# Shaping a minibinder against YhcF

The starting design is a helical minibinder of 77 residues, set against the DNA-binding transcriptional regulator YhcF, a GntR-family protein from Tissierellia.

Target sequence: MDFNEDRPIFLQLAEIFIHELVSGQIKKSEKLPSVREIAKTYKVNPNTVARSIDELVGTGLFEVKRGMGTYVIDDEAIIKEKRRSYIKKRIKTTLEEFENLGIDKSEFINLIMENNNGDNSDSR

Starting design: PNLSREELEEYVINFPLIARLLRQGWTAEEVVEYLIEEFGLDESDAEFIVRVAEEAERNGEDPEEVFEREYEEYESQ

Computed backbone of the complex, before any changes:
Amino acid sequence: MDFNEDRPIFLQLAEIFIHELVSGQIKKSEKLPSVREIAKTYKVNPNTVARSIDELVGTGLFEVKRGMGTYVIDDEAIIKEKRRSYIKKRIKTTLEEFENLGIDKSEFINLIMENNNGDNSDSR
Amino acid sequence: PNLSREELEEYVINFPLIARLLRQGWTAEEVVEYLIEEFGLDESDAEFIVRVAEEAERNGEDPEEVFEREYEEYESQ
């Protein structure tokens, strides 16, 4: 796992767990590894992990339970809504990247539709 | 007494999670237990960290100032 030097490591670590939740790799009520285990796995300072956990709790998707550690919340409806919001944000970011390449939203959508059909390489 | 001064200070200054737990109504003892279990800290270090954080949060003080005030006495024990 390589971290981007241009952004705080604790934010990137938090994004890993958000991605795991959004993709379904972790589920509601699932326990995260301990701070020590996360620090060892990602080769980061435990204080970096603590800041990531604070970030995750701040999203409303995770909570720290007394005597038990950090858990995904036990509310599937909230998780589904946050998943949708996260996906929309990532789509928006991706569209901005393509806009910088000179590809606007309409052109991007057309290119996606061409790939799905397989037979249509130009659908302007 | 496992952690260096710099490591202890880092927990106090850069560790907003402790402050969040205290604001959520966790007792100091509960946060100490959390640090021992999740971070593997020994009890005296965890108690010191939480004492500094709790005092800073309660009084609206700069955690670094509270740390510096309290550290010399802690080290001497």
């Amino acid at each position: 796992m390589d971290f981007n030097e241009d952004r705080p490591i604790f934010l990137q670590l938090a994004e890993i767990f958000i991605h795991e939740l959004v993709s379904g790799q972790i589920k509601k009520s699932e326990k995260l590894p301990s701070v020590r285990e996360i620090a060892k796995t990602y080769k980061v300072n435990p204080n970096t992990v603590a800041r990531s956990i604070d970030e995750l709790v701040g999203t409303g998707l995770f909570e720290v339970k007394r005597g038990m550690g950090t858990y995904v919340i036990d509310d599937e409806a909230i998780i589904k809504e946050k998943r949708r919001s996260y996906i929309k944000k990532r789509i928006k970011t991706t569209l901005e990247e393509f806009e910088n390449l000179g590809i606007d939203k309409s052109e991007f959508i057309n290119l996606i539709m061409e790939n799905n059909n397989g037979d249509n390489s130009d659908s302007r | 007494p496992n952690l260096s001064r710099e490591e202890l200070e880092e927990y106090v200054i850069n560790f907003p999670l402790i402050a969040r737990l205290l604001r959520q109504g966790w007792t100091a003892e509960e946060v100490v237990e959390y640090l021992i279990e999740e971070f593997g800290l020994d009890e005296s270090d965890a108690e010191f960290i939480v004492r500094v954080a709790e005092e800073a949060e309660r009084n609206g003080e700069d955690p670094e100032e509270v740390f510096e005030r309290e550290y010399e006495e802690y080290e001497s024990q």

The binder's second helix lies against a target helix, where Leu17 meets the target's Ile53 and Asp54, and Arg20 forms a salt bridge with Asp54. Binder residues Leu21, Trp26 and Tyr34 gather around the target's strand residue Val64, while Glu38 and Phe39 meet its Val35. Every structure and effect here comes from computer prediction, with no measurement of binding.

Each step alters the best design so far and is compared with it. Replacements are always in the binder.

## 1. Trp26Gln and Glu30Ala

Loop residue Trp26 covers the target's Val64, Lys65 and Arg66, and Glu30, in the third helix, forms a salt bridge with Arg66. What happens when both are replaced?

Prediction: The design ranks worse. Gln26 hydrogen-bonds to the Val64 backbone and both new residues touch Arg66, but the ring and salt bridge are gone. Either loss could be responsible.

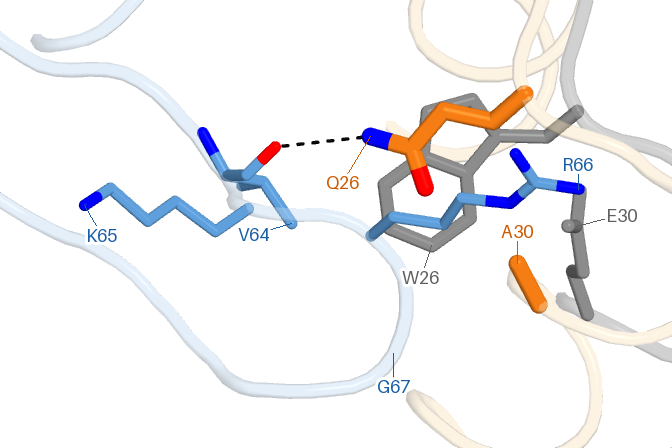
Trp26Gln and Glu30Ala near target Val64, Lys65 and Arg66, with old side chains gray, new ones orange and target residues blue. Here and below, any dashes link polar atoms that lie close in one sampled model; the text counts only contacts that most of the models share.

## 2. Phe15Asn and Val31Ile

Phe15, in a loop, rests on the target's Ala50; Val31, in the third helix, has no lasting target contact. How does this pair fare?

Prediction: Predicted binding is improved, and both replacements are carried forward. Asn15 hydrogen-bonds to the target's Asn47, the binder's Leu17 now reaches Ala50, and Ile31 stays off the interface. A small polar residue may fit here better than a ring, though this step cannot separate the replacements.

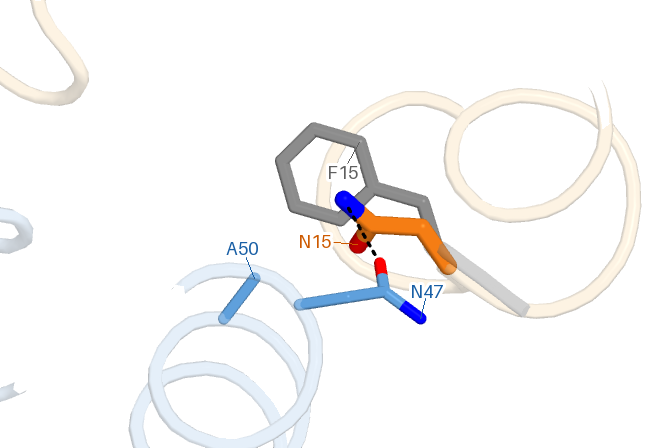
Phe15Asn beside target Asn47 and Ala50.

## 3. Glu30Asp

Glu30 both lies against the target's Arg66 and pairs with its charge. Does a shorter acid serve?

Prediction: It ranks worse. Asp30 keeps the salt bridge but loses the packing, suggesting that length matters as well as charge.

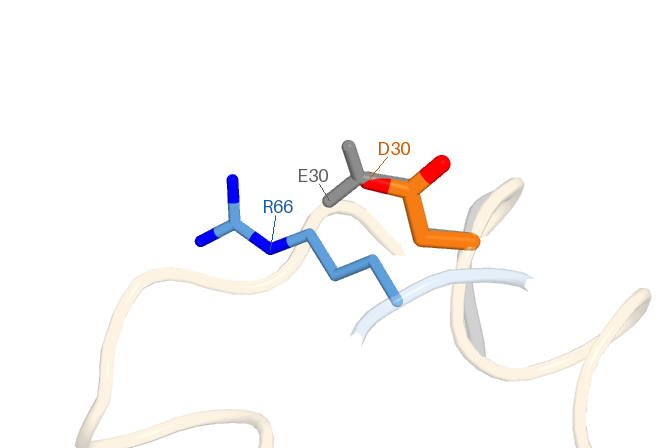
Glu30Asp beside target Arg66.

## 4. Tyr34Arg and Glu37Ile

In the third helix, Tyr34 leans on the target's Val64, and Glu37 grazes its Arg36 and Gly67. What follows from replacing both?

Prediction: The design ranks far worse, and the binder cannot be placed reliably. Putting a charge beside hydrophobic Val64 may be costly, but no contacts are available to test that.

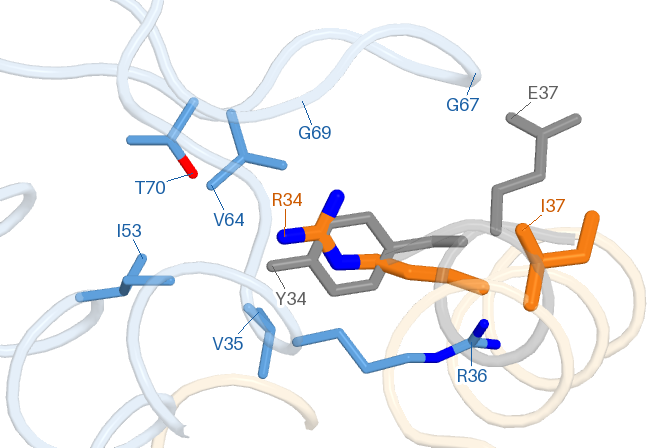
Tyr34Arg and Glu37Ile near target Val35, Arg36, Val64 and Gly67.

## 5. Gln24Ser and Glu38Ile

Gln24, in the second helix, brushes the target's Val57 and Arg66. Glu38, in the third, forms a salt bridge with the target's Lys31, touches Ser34, Val35 and Gly69, and hydrogen-bonds to the backbone of Val35 and Arg36. How does the interface respond?

Prediction: Predicted binding is greatly reduced, with no trustworthy arrangement of the complex. Glu38 is the likelier cause, since isoleucine cannot supply its polar side-chain interactions.

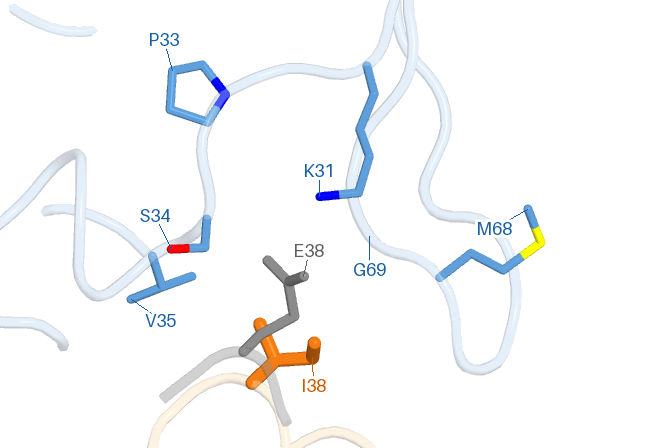
Glu38Ile near target Lys31, Ser34, Val35 and Gly69.

## 6. Glu10Leu

Glu10, in the first helix, lies against the target's Asn47. What does a hydrophobic residue do here?

Prediction: Predicted binding is essentially unchanged, so Glu10 stays. Leu10 only skims the target's Asn45 and Asn47, and the binder's Asn15 loses its hydrogen bond. Neither original contact seems essential.

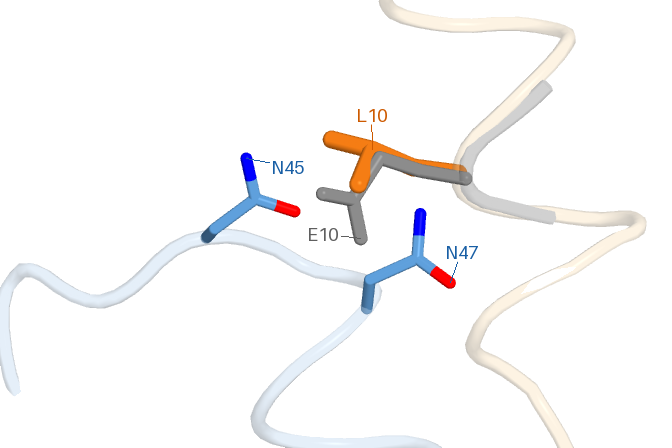
Glu10Leu beside target Asn45 and Asn47.

## 7. Tyr11Ile

Neighboring Tyr11 now lightly touches the target's Pro46 and Asn47. Can isoleucine stand in?

Prediction: The design ranks worse. Ile11 grazes Asn47, and the binder's Leu17 leaves the target's Ala50, although new contacts appear nearby. The ring may help seat the helices; its own contacts explain little.

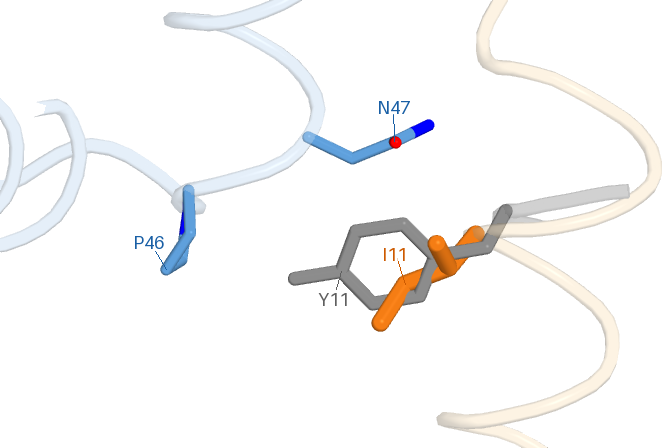
Tyr11Ile beside target Pro46 and Asn47.

## 8. Pro16Lys

Pro16 opens the second helix against the target's Asp54. How does a positive charge fare beside this acid?

Prediction: The ranking is about level, and proline stays. Lys16 makes only glancing contact with Asp54 and no salt bridge, so proximity apparently brings no benefit.

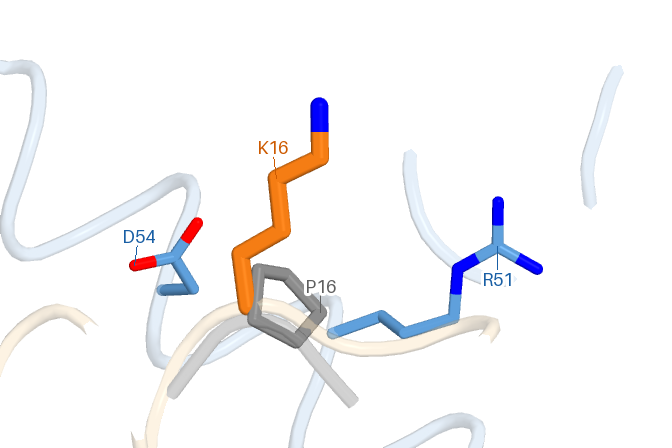
Pro16Lys near target Arg51 and Asp54.

## 9. Asn14Gly

Asn14, ending the first helix, brushes the target's Asn47 and Arg51. What if its side chain goes?

Prediction: Little changes, and Asn14 is retained. Gly14 still grazes Arg51; the side chain probably contributes little.

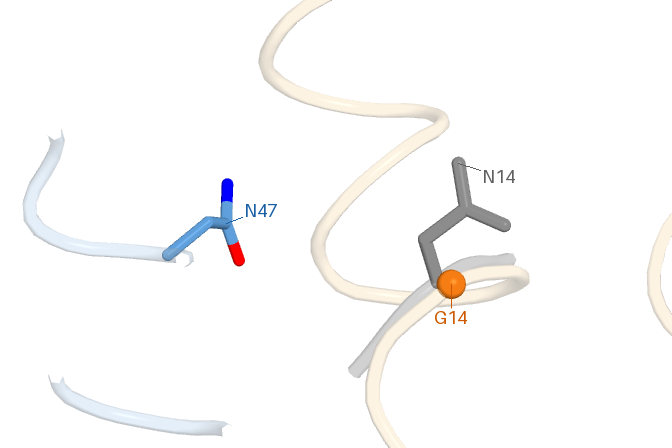
Asn14Gly near target Asn47.

## 10. Asn14Gly and Ile31Val

Asn14 has only those faint contacts, and Ile31 has no steady ones. What happens when glycine accompanies the original valine?

Prediction: Predicted binding is about the same, and neither is adopted. Gly14 skims the target's Arg51, while Val31 stays off the interface. This points to Phe15Asn as the source of step 2's gain.

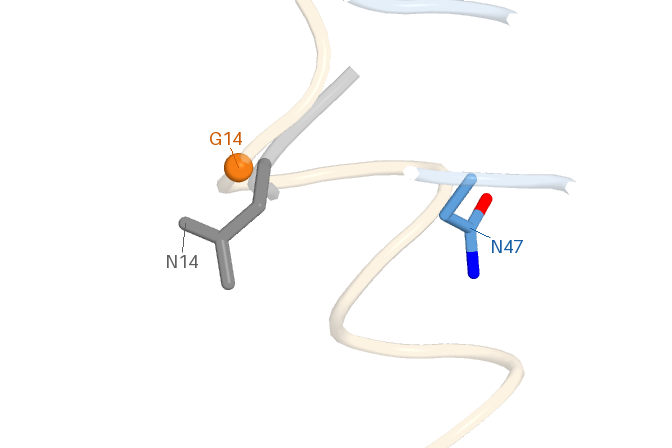
Asn14Gly, from the paired replacement, near target Asn47.

## 11. Asn15Ser

Asn15 hydrogen-bonds to the target's Asn47. Can a shorter polar residue take its place?

Prediction: The two rank about equally, so Asn15 stays. Ser15 loses the bond and only brushes Asn47 and Ala50. Shedding phenylalanine may therefore matter more than making that bond.

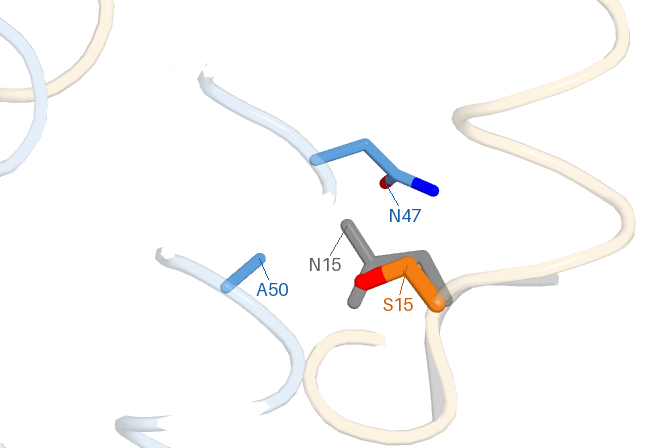
Asn15Ser beside target Asn47 and Ala50.

## 12. Glu10Asp

Glu10 touches the target's Asn47 without a hydrogen bond. What does shortening it do?

Prediction: The design ranks better, and Asp10 is carried forward. It hydrogen-bonds to Asn47, while the binder's Pro16 gains contact with the target's Ala50 and Arg51. The shorter acid probably meets the amide at a more suitable distance.

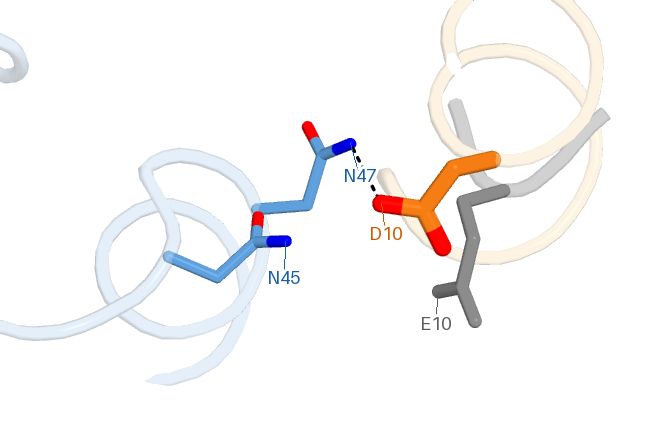
Glu10Asp beside target Asn45 and Asn47.

## 13. Glu73Asp and Ser76Glu

Both positions lie in the fifth helix, without steady target contacts. Do these replacements register?

Prediction: Predicted binding is effectively unchanged, and neither is kept. Both remain away from the target, which probably explains the result, although Pro16 loses touch with the target's Ala50.

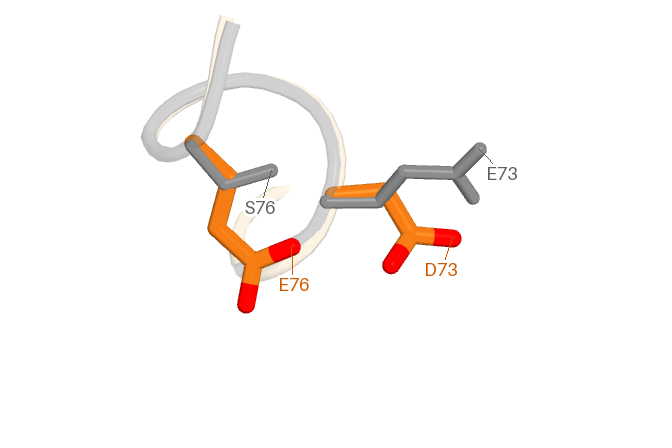
Glu73Asp and Ser76Glu, with no target residue close enough to draw.

## 14. Glu38Phe

Glu38 pairs with the target's Lys31 and bonds to the backbone of its Val35 and Arg36. What does an aromatic ring offer instead?

Prediction: It ranks far worse. Phe38 touches the target's Ser34, Gly67, Met68 and Gly69 and keeps the Arg36 backbone bond, but loses the salt bridge and the Val35 bonds. Hydrophobic bulk seems a poor substitute for this polar network.

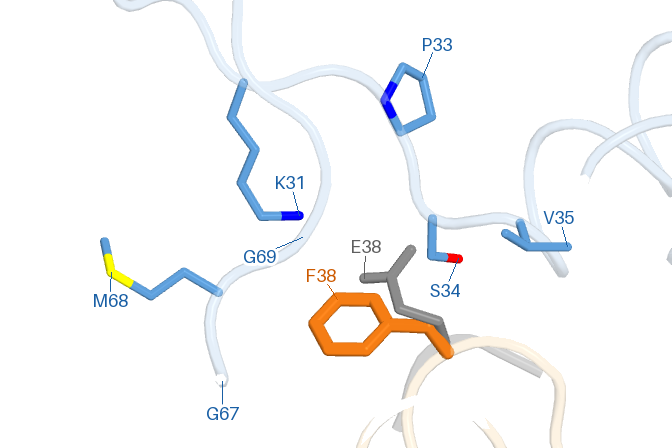
Glu38Phe near target Lys31, Ser34, Val35, Met68 and Gly69.

## 15. Ser76Glu

Ser76 sits away from the interface. What does the added charge do by itself?

Prediction: The ranking hardly moves, and serine stays. Glu76 finds no target partner. Pro16 again leaves the target's Ala50, so that contact appears dispensable.

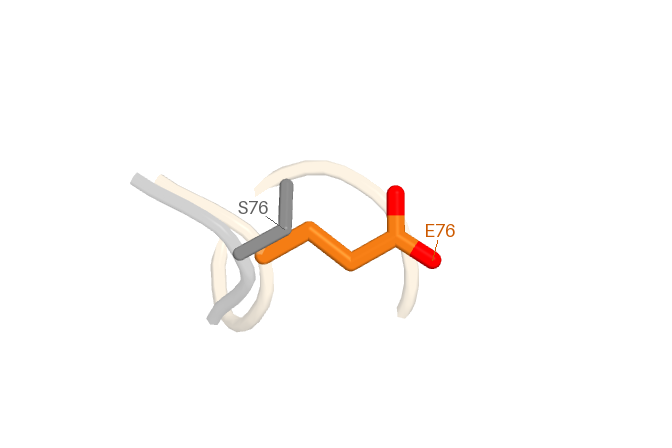
Ser76Glu, with no target residue near enough to show.

## 16. Tyr34Ile

Tyr34 rests its ring on the target's Val64. Does another hydrophobic side chain do the same job?

Prediction: Predicted binding is sharply reduced. Ile34 merely grazes Val64 and its neighbors, and the binder's Leu17 loses the target's Ala50 and Asp54. The ring's size and shape may help position the wider interface.

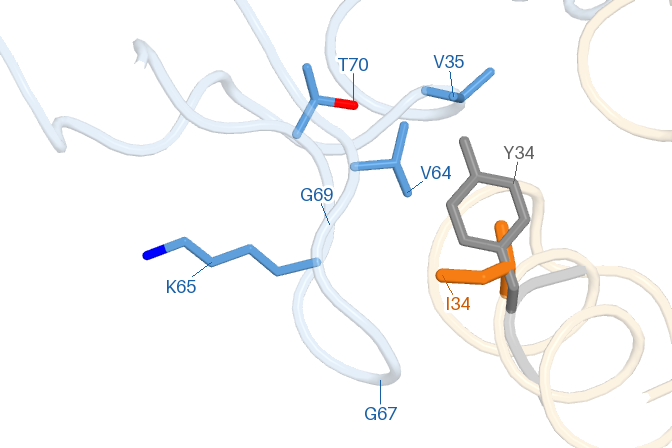
Tyr34Ile near target Val35, Val64, Lys65 and Gly69.

## 17. Tyr34Val

How does valine fare in place of the same tyrosine against the target's Val64?

Prediction: This too ranks far worse. Val34 makes no lasting target contact, and Leu17 loses the same partners. Hydrophobicity without reach appears insufficient.

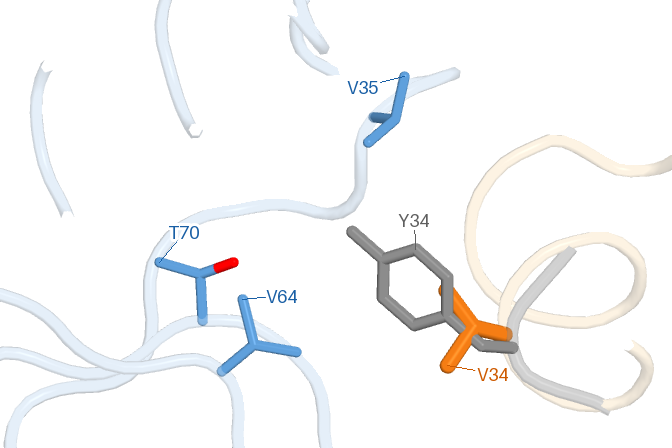
Tyr34Val near target Val35, Val64 and Thr70.

## 18. Leu17Ser and Leu21Val

In the second helix, Leu17 contacts the target's Ala50, Ile53 and Asp54, and Leu21 meets its Val64. What happens when both shrink?

Prediction: The design ranks far worse. Ser17 only brushes Ala50 and Asp54, Val21 loses steady contact, and the binder's Arg20 leaves the target's Val57. Lost hydrophobic packing is the likely cause, though each leucine's share is unknown.

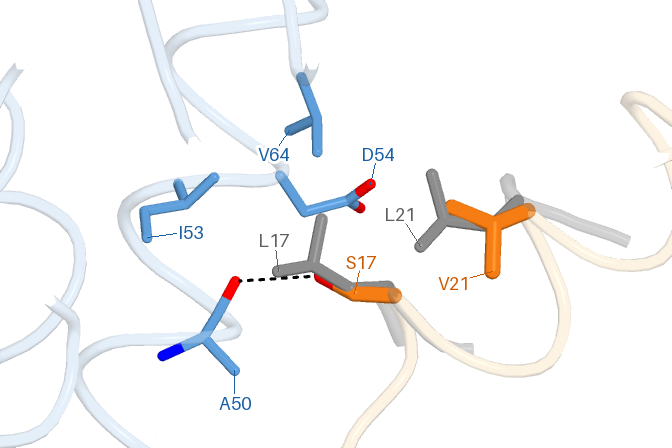
Leu17Ser and Leu21Val near target Ala50, Ile53, Asp54 and Val64.

## What this target wants

The best design overall comes from step 12 and carries Glu10Asp, Phe15Asn and Val31Ile. It ranks far better than the start, with a confidently predicted interface.

Final design: PNLSREELEDYVINNPLIARLLRQGWTAEEIVEYLIEEFGLDESDAEFIVRVAEEAERNGEDPEEVFEREYEEYESQ

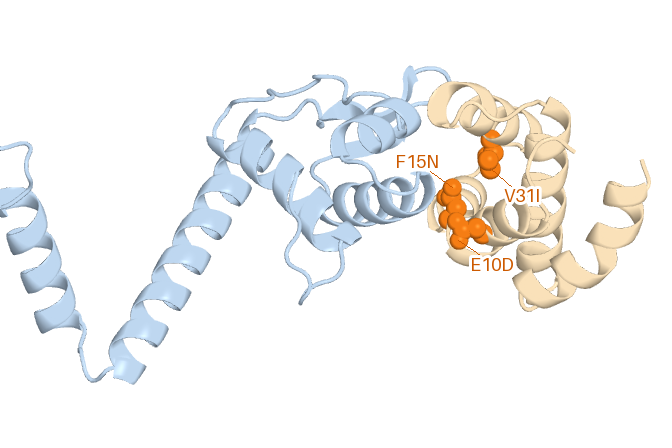
The final complex, with the target pale blue, the binder pale orange and side chains differing from the start as orange spheres.

The predictions favor large hydrophobic side chains around the target's Ile53 and Val64: Tyr34 most clearly, with Leu17, Leu21 and Trp26 supported only by paired replacements. They favor long acids at binder positions 38, facing the target's Lys31 and Val35 backbone, and 30, facing its Arg66. Near the target's Asn47, they prefer a short acid at position 10, tyrosine at 11 and a small polar residue at 15. The binder's Arg20 and Phe39 also contribute contacts but are never varied.

Binder positions 14, 16, 31, 73 and 76 tolerate the replacements tried. The predictions argue against shrinking Tyr34 or the leucine pair, shortening Glu30, and trading Glu38 for a hydrophobic residue.